# Side-chain replacements in a minibinder for shikimate kinase

The target was shikimate kinase from Bacillaceae.

Target sequence: MKSIYLIGFMGSGKTTVASILAKRLGLSVQDTDQMVEDYYHLPIGKIFADHGEEVFRNYEHQMLSITNQQNTVIATGGGIIESKANLSWLSDKEVVYLKTSWHEIVRRLKFDNNRPIWNDHSRDKKALLARRESKYEQASKYIIHTDNKHADEIAEEMIRLIRIDD

Starting minibinder sequence: SYEELDEAFLEAARALSSGENTEEAMRDFFDFLEELIEEQEGDEDYGYITREEYEYIRRLYEEDFEEYENYIYRYFYEMFYY

The two are predicted to dock like this:
């Protein structure tokens, strides 16, 4: 089957949902952020610190371009839609937008023990989500609302949606 | 300000990346974070960083430097560029 690409903001559950969906469909999993770190042997934050966003977006596109186009669920970084090259690559793919409201993102990230700082950066992130929402919607074939749903429920909804569209 | 916090984490990430004079750079980083916290005390919105978050980061720096590095780089990417 054609590979499935998950897009969405931080806190949308892309990685967890990708894992569950792949297990239920008997598919492989890829994560474009992990692919960048594995291929270039650098943390993404170090890539930004040393080389800036433009270089990272180029590395991100190179990894996106070598994802499996069959039998794989691909989790992407939240900024995947910020590159015109990435949008062009995704234009003929099975892309699912995991849409999470700002309120739910805040709730999820506030309780993450590994998240360092949340509260006052939330205003800047809310504006970032607002700017990205139309890009996520335009890049996607399917939209799934994730608020108040567990990753298992989201995966089941995706399976039903994909099978109906068969 | 959000810009001041962003600059502090950027400088911390760059100091780690360069590997040069990291003790002084990290001391400056923690001093700056503490100044931000003191400016925020008494504010209902908690401002840019909590005392609890500061103490956690400081403990990582002192006790688990590899995890401190992972935390700084992950924070920088996830909070500013993800």
């Amino acid at each position: 089957m054609k590979s499935i690409y998950l897009i969405g903001f931080m806190g949308s559950g892309k990685t967890t949902v990708a894992s569950i969906l792949a297990k239920r469909l008997g598919l492989s999993v890829q994560d474009t952020d992990q692919m960048v770190e594995d291929y270039y042997h650098l943390p993404i934050g170090k890539i930004f610190a040393d080389h800036g966003e433009e270089v990272f977006r180029n590395y991100e596109h190179q990894m996106l371009s070598i994802t499996n186009q069959q039998n794989t669920v691909i989790a992407t970084g939240g900024g995947i839609i910020e590159s015109k090259a990435n949008l062009s690559w995704l234009s003929d793919k099975e892309v699912v937008y995991l849409k999470t409201s700002w309120h739910e993102i805040v709730r999820r990230l506030k309780f993450d023990n590994n998240r360092p700082i949340w509260n006052d950066h939330s205003r800047d992130k809310k504006a970032l989500l607002a700017r990205r929402e139309s890009k996520y919607e335009q890049a996607s074939k399917y939209i799934i609302h994730t608020d108040n749903k567990h990753a298992d429920e989201i995966a089941e909804e995706m399976i039903r949606l994909i099978r109906i569209d068969d | 300000s959000y810009e001041e916090l962003d600059e502090a984490f950027l400088e911390a990430a760059r100091a780690l990346s360069s590997g040069e004079n990291t003790e002084e750079a990290m001391r400056d980083f923690f001093d700056f974070l503490e100044e931000l916290i003191e400016e925020q005390e008494g504010d209902e919105d908690y401002g840019y960083i909590t005392r609890e978050e500061y103490e956690y980061i400081r403990r990582l720096y002192e006790e688990d430097f590899e995890e401190y590095e992972n935390y700084i780089y992950r924070y920088f990417y996830e909070m500013f560029y993800y």

Every structure and every verdict on binding here came from computation, not from laboratory measurement.

## The binder's C-terminus and helix 4

The first mutant changed Y to N at position 82, the binder's C-terminal residue. The tyrosine lay against target M10, G77 and G78, and hydrogen-bonded to target K14 and, through its backbone, R132.

This mutant ranked higher and became the baseline. N82 gave up the ring's packing and the K14 bond, but hydrogen-bonded to the backbone of target G78, while its own backbone reached both K125 and R132. A compact amide probably suited this glycine-rich loop better than a bulky ring.

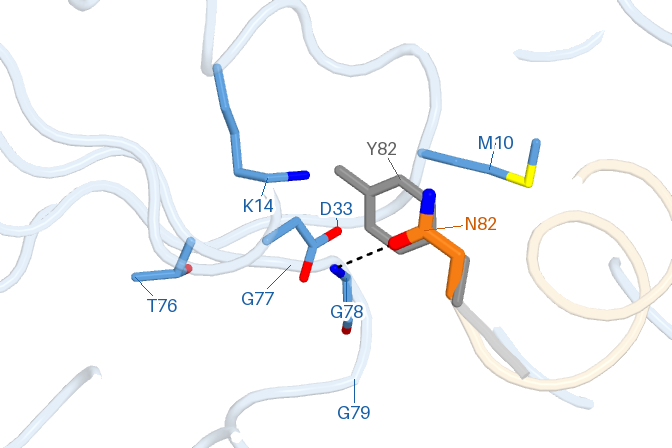
Y to N at position 82 near target M10, K14, G77 and G78, with the old side chain gray, the new one orange and target residues blue. Here and below, any dashes link polar atoms that lie close in one sampled model; only those that persist from model to model count as bonds in the text.

Next came Y to E at position 71, in helix 4. The tyrosine rested on target P116 and I117 and hydrogen-bonded to the I117 backbone.

Predicted affinity fell sharply, and the complex could no longer be modelled with confidence. Aromatic rings stack well on proline, so a charged carboxylate was probably a poor cover for this nonpolar patch.

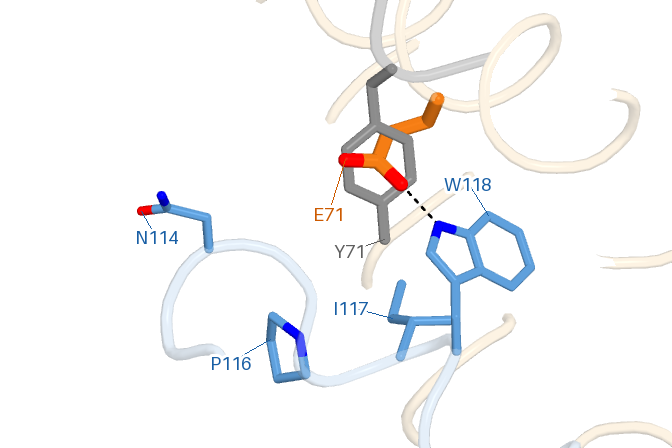
Y to E at position 71, beside target P116, I117 and W118.

Further along the helix, E to D at position 78 shortened an acidic side chain. The glutamate touched target M10, formed a salt bridge with R115 and made a backbone hydrogen bond to K125.

The mutant ranked higher, so D78 joined N82 in the baseline. It kept the M10 and K125 contacts, although this model lacked the salt bridge and a couple of hydrogen bonds elsewhere. Those losses did not explain the gain.

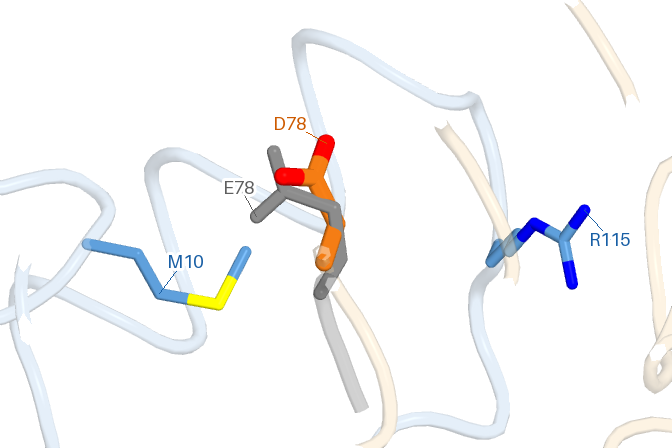
E to D at position 78, with target M10 and R115.

## Helix 1 and the middle of helix 4

In helix 1, D to N at position 6 removed a negative charge from a residue with no consistent target contact.

Predicted affinity rose, and the replacement was kept. N6 made no stable contact either, but binder Y2 now met target D124, binder R14 met A49, and binder S17 hydrogen-bonded to K46. Binder F76 slipped off G45 and A49. The benefit was presumably indirect, perhaps from helix 1 settling differently.

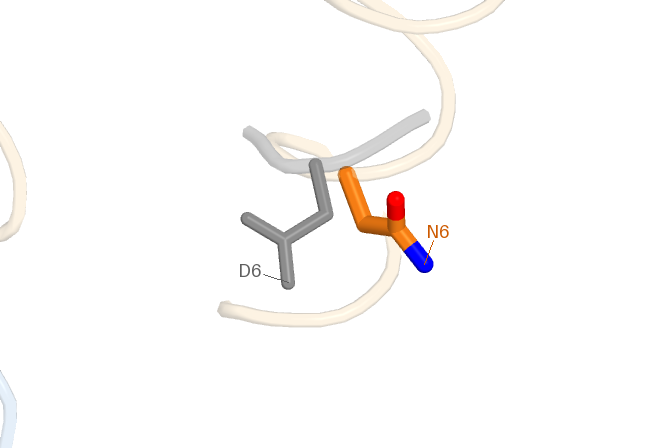
D to N at position 6, with the old binder superposed on the new pose and no target residue near enough to draw.

Back in helix 4, the next replacement was Y to L at position 75. In the baseline, this tyrosine only grazed target H121.

The leucine version ranked higher and took over as the baseline. L75 had no persistent target contact, yet binder R14 gained a hydrogen bond to the A49 backbone, binder Y48 gained one to D124, and binder E53 settled against P116. A smaller, helix-friendly hydrophobic residue may have let other side chains fit better.

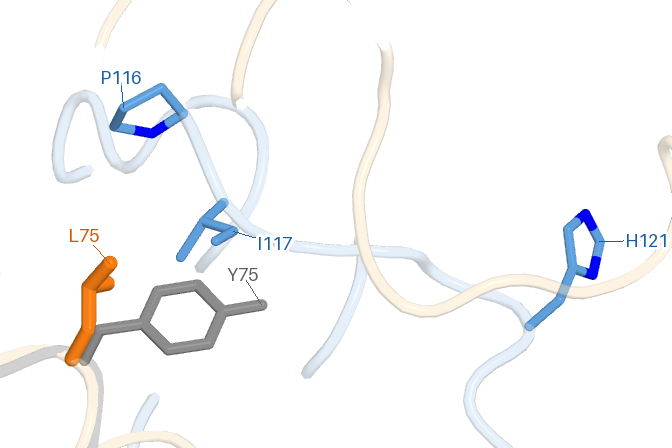
Y to L at position 75, near target P116, I117 and H121.

Another mutant carried Y to H at position 77. This tyrosine nestled among target D33, I44, F48 and F56 and hydrogen-bonded to D33.

It ranked far lower, with no reliable bound arrangement. Tyrosine offers both a broad ring for hydrophobic neighbours and a hydroxyl for an aspartate. The shorter, more polar histidine probably could not do both jobs.

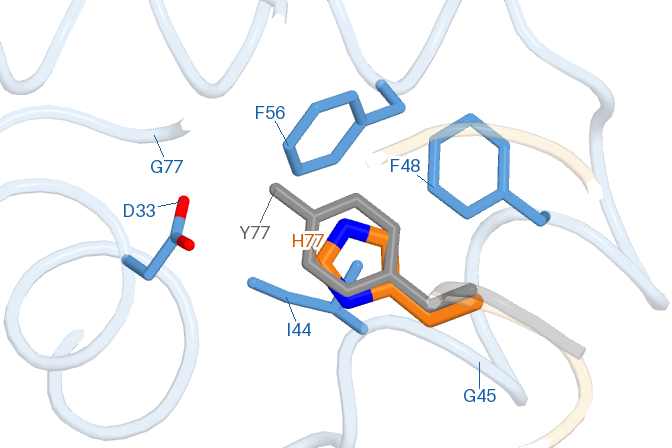
Y to H at position 77, among target D33, I44, F48 and F56.

The replacement S to A at position 17 took a hydroxyl out of helix 1. The serine hydrogen-bonded to target K46 and D50.

Predicted affinity fell. A17 managed only a backbone hydrogen bond to K46, and several bonds elsewhere disappeared, including that from binder Y48 to target D124. The hydroxyl apparently mattered as a small polar partner for the charged pair.

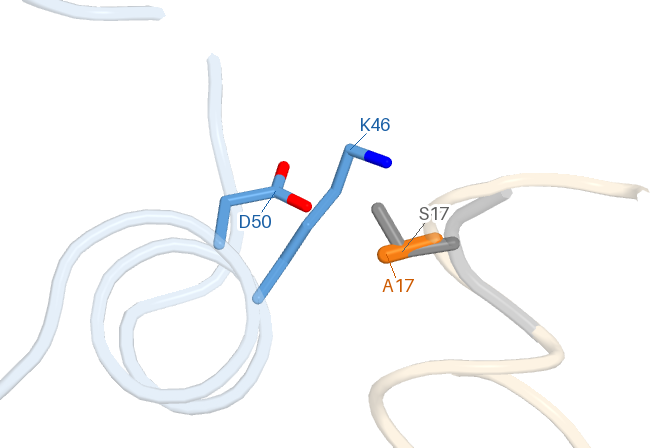
S to A at position 17, facing target K46 and D50.

## The C-terminus and the target's glycine-rich loop

At the end of the chain, N to S at position 82 was tried. The asparagine touched target M10, hydrogen-bonded to the G78 backbone and used its own backbone to bond to R132.

Serine ranked lower, retaining only the R132 bond. Being small and polar was evidently not enough, and serine was probably too short to reach G78 or M10.

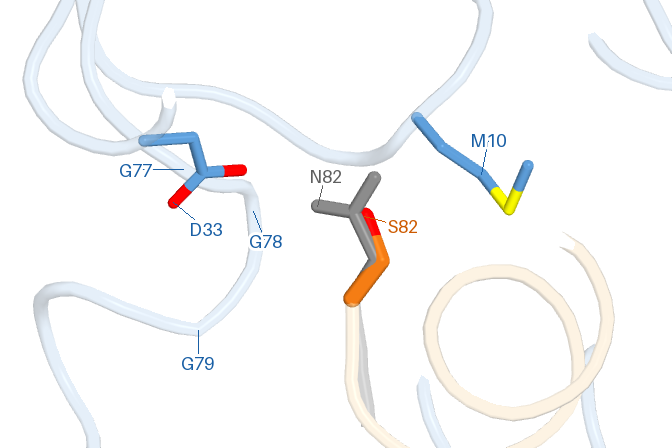
N to S at position 82, near target M10, G77, G78 and G79.

## Helix 1 opposite target F48 and A49

One mutant here had R to W at position 14. The binder's arginine lay against target A49 and hydrogen-bonded to its backbone.

The fall in predicted affinity was large. W14 merely brushed A49, and the bond between binder Y48 and target D124 was lost too. A long, flexible hydrogen-bond donor can reach a backbone carbonyl near a helix end, which the rigid indole probably could not.

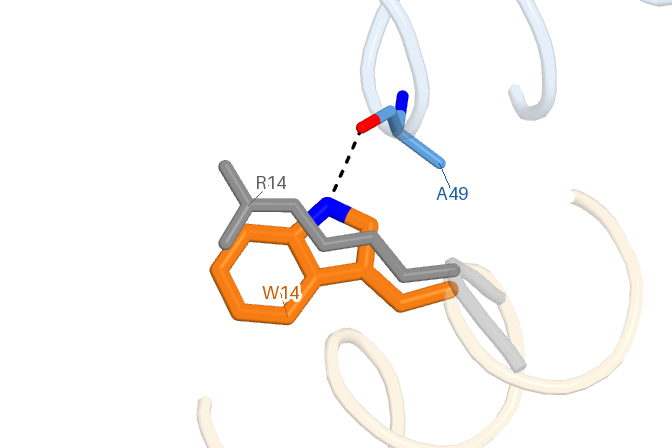
R to W at position 14, next to target A49.

A turn earlier in the helix came L to D at position 10. The leucine made only glancing contact with target F48 and A49.

This mutant ranked much lower. D10 held no lasting contact, binder Y71 left P116, binder Y48 lost its D124 bond, and the salt bridge from binder D78 to R115, present in the baseline by then, broke. Such scattered losses suggested that leucine supported the binder's shape, a role ill suited to a charged residue that favors helices poorly.

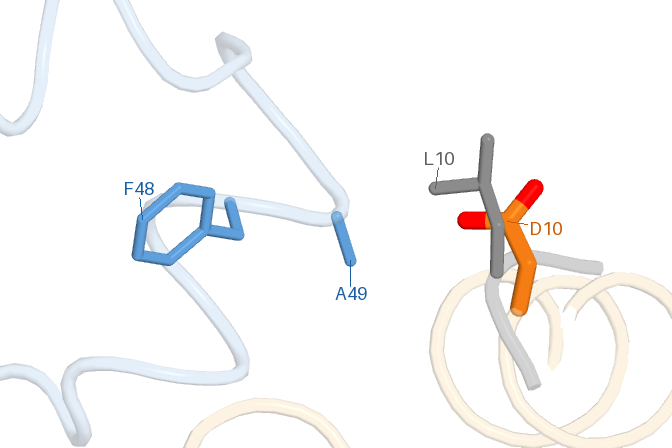
L to D at position 10, near target F48 and A49.

## The C-terminal half of helix 4 and its tail

Changing Y to F at position 81 removed just a hydroxyl. The tyrosine leaned on target F48 and E53, with backbone hydrogen bonds to R57 and R132.

Predicted affinity dropped. F81 kept the packing and the R132 bond but lost the R57 bond, while binder Y48 lost its bond to D124 and Y71 left P116. The hydroxyl had no identified partner, so its contribution was unclear, though it may have helped seat the ring in polar surroundings.

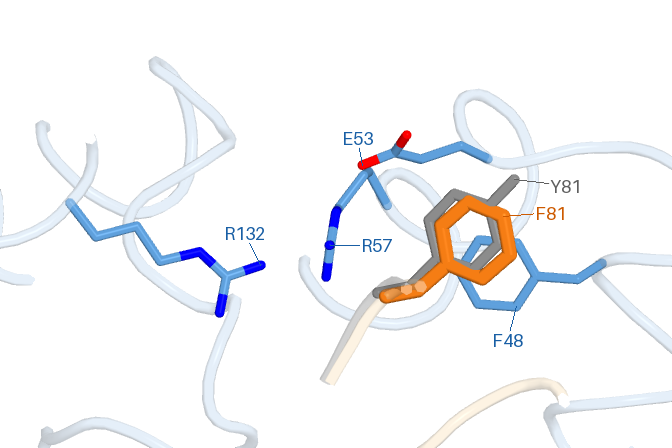
Y to F at position 81, with target F48, E53, R57 and R132.

Its neighbour received F to R at position 80. The phenylalanine had no regular contact with the target.

The result ranked far below the baseline. R80 only skimmed target L128, and binder Y48 again lost its bond to D124. The contacts hardly explained so large a fall; the ring may have stabilized the binder itself.

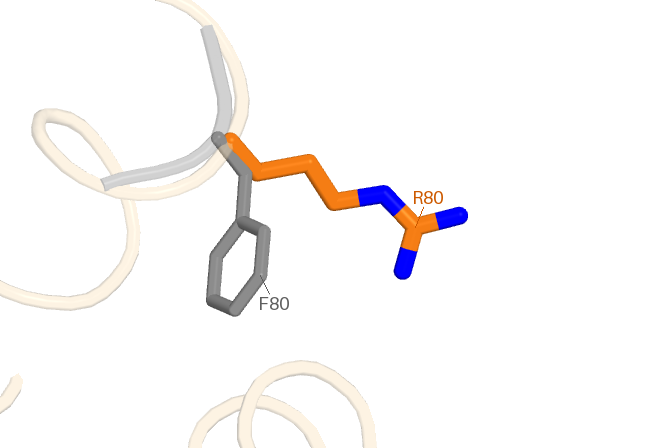
F to R at position 80, with no target residue close enough to show.

The following replacement was L to K at position 75, where the leucine made no sustained target contact.

Lysine ranked lower. It did reach target P116, but binder R14 let go of A49, and binder Y2 moved from D124 to S122. Binder E3 also came close to the like-charged D124. As with the earlier tyrosine, touching the target brought no advantage here, and leucine probably worked through the overall fit.

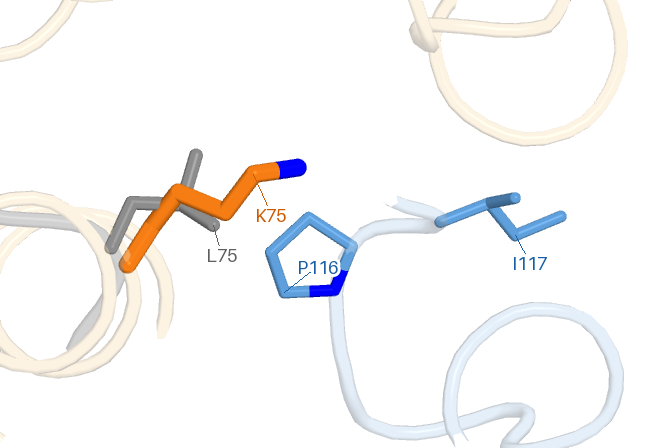
L to K at position 75, beside target P116 and I117.

With N to Y at position 82, the starting residue returned in the updated binder. It displaced the asparagine that contacted target M10, the G78 backbone and R132.

Predicted affinity fell steeply. Y82 recovered its packing on M10, G77 and G78 and its hydrogen bond to target K14, but the bond to the G78 backbone was gone and binder F76 left G45. The extra packing apparently could not replace a well-placed amide.

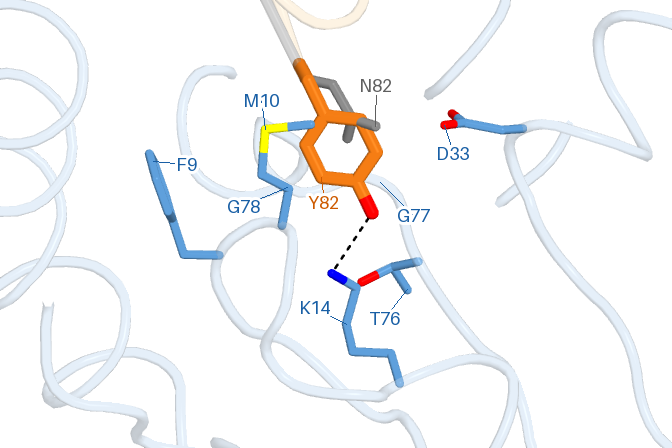
N to Y at position 82, near target M10, K14, G77 and G78.

The replacement N to D at position 82 kept the side chain's shape but added a charge. The amide it replaced sat against target M10 and bonded to the G78 backbone.

This mutant also ranked far lower. D82 preserved the hydrogen bonds to G78 and R132, but left M10 and brought its carboxylate close to target D33. Repulsion between the acids was the likely cause, suggesting that asparagine's neutrality mattered as well as its reach.

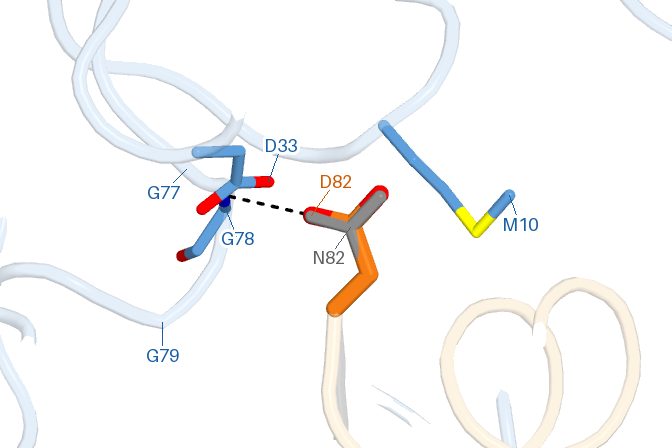
N to D at position 82, with target M10, D33 and G78.

One residue back, Y to R at position 81 exchanged the ring that lay on target F48 and E53, at a position whose backbone bonded to R57 and R132.

Predicted affinity went down. R81 touched only F48 and formed no salt bridge with target E53. Its backbone bonds vanished, as did the one from binder N82 to R132. Together with the phenylalanine result, this suggested that the whole tyrosine side chain helped position the tail.

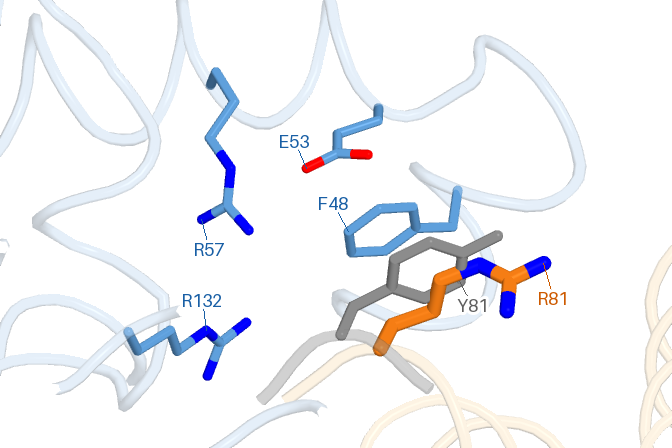
Y to R at position 81, among target F48, E53, R57 and R132.

Then came N to F at position 82, again in place of the asparagine that engaged target M10, G78 and R132.

The mutant ranked much lower and yielded no trustworthy model of the complex. Phenylalanine has nearly the bulk of tyrosine with no side-chain hydrogen bonding, which probably made it a poor match for this polar site.

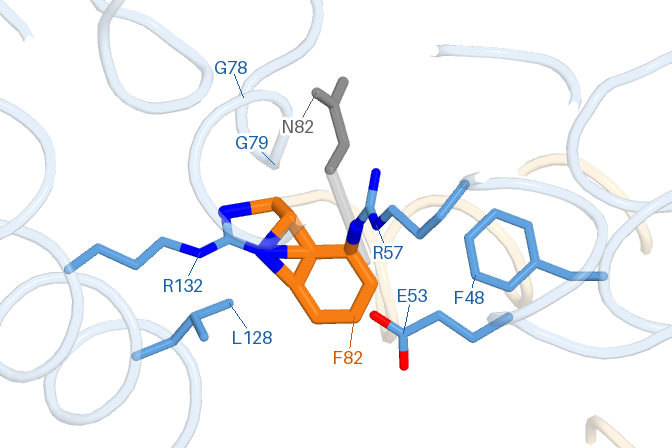
N to F at position 82, with target R57, G78, G79 and R132 among the residues shown.

## The binder loop near target N119

In the loop before helix 3, G to L at position 47 added a side chain where glycine had lightly touched target N119.

Predicted affinity was essentially unchanged, and glycine stayed in the baseline. L47 grazed target N119, D120 and H121, and binder Y46 gained a hydrogen bond to R123. This edge of the interface seemed to tolerate bulk without rewarding it.

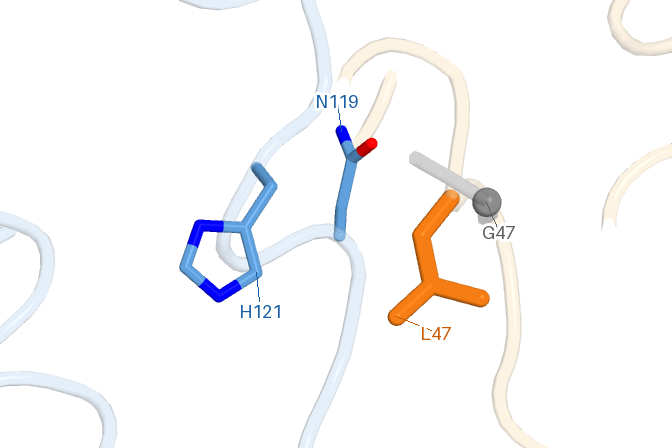
G to L at position 47, near target N119 and H121.

## What the target wants from a binder

The best design ranked far higher than the start and had a confidently predicted interface. It carried D to N at position 6, Y to L at position 75, E to D at position 78 and Y to N at position 82.

Final sequence: SYEELNEAFLEAARALSSGENTEEAMRDFFDFLEELIEEQEGDEDYGYITREEYEYIRRLYEEDFEEYENYIYRLFYDMFYN

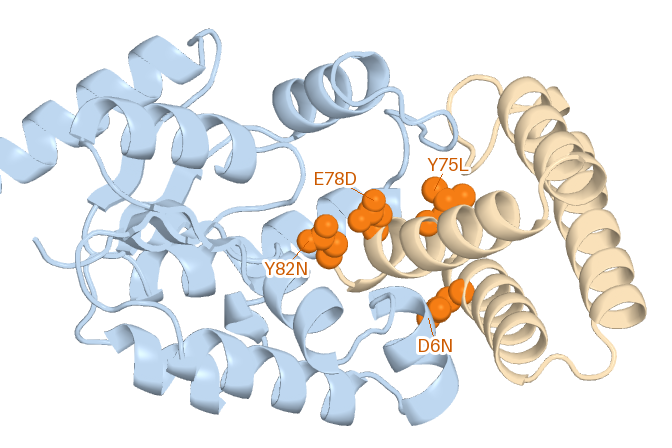
The whole final complex, with the target pale blue, the binder pale orange and side chains that differ from the start as orange spheres.

The predictions favored an interface built on helix 4 tyrosines: Y77 against target D33, I44, F48 and F56, Y71 on P116, and Y81 on F48 and E53. Binder Y73, F76 and E53 also made substantial contact but were never varied.

Around these, the models preferred well-matched polar groups: a neutral amide at position 82 for the target's G78 backbone, a short acid at 78 near R115, a hydroxyl at 17 for K46 and D50, and arginine at 14 for the A49 backbone. Positions with little direct contact mattered too, with asparagine favored at 6, leucine at 10 and 75, and phenylalanine at 80.

The predictions argued against substituting the tyrosines at 71, 77 and 81, putting charges at 10, 75 or 80, placing tryptophan at 14, and ending the chain with a ring, a serine or an acid next to target D33.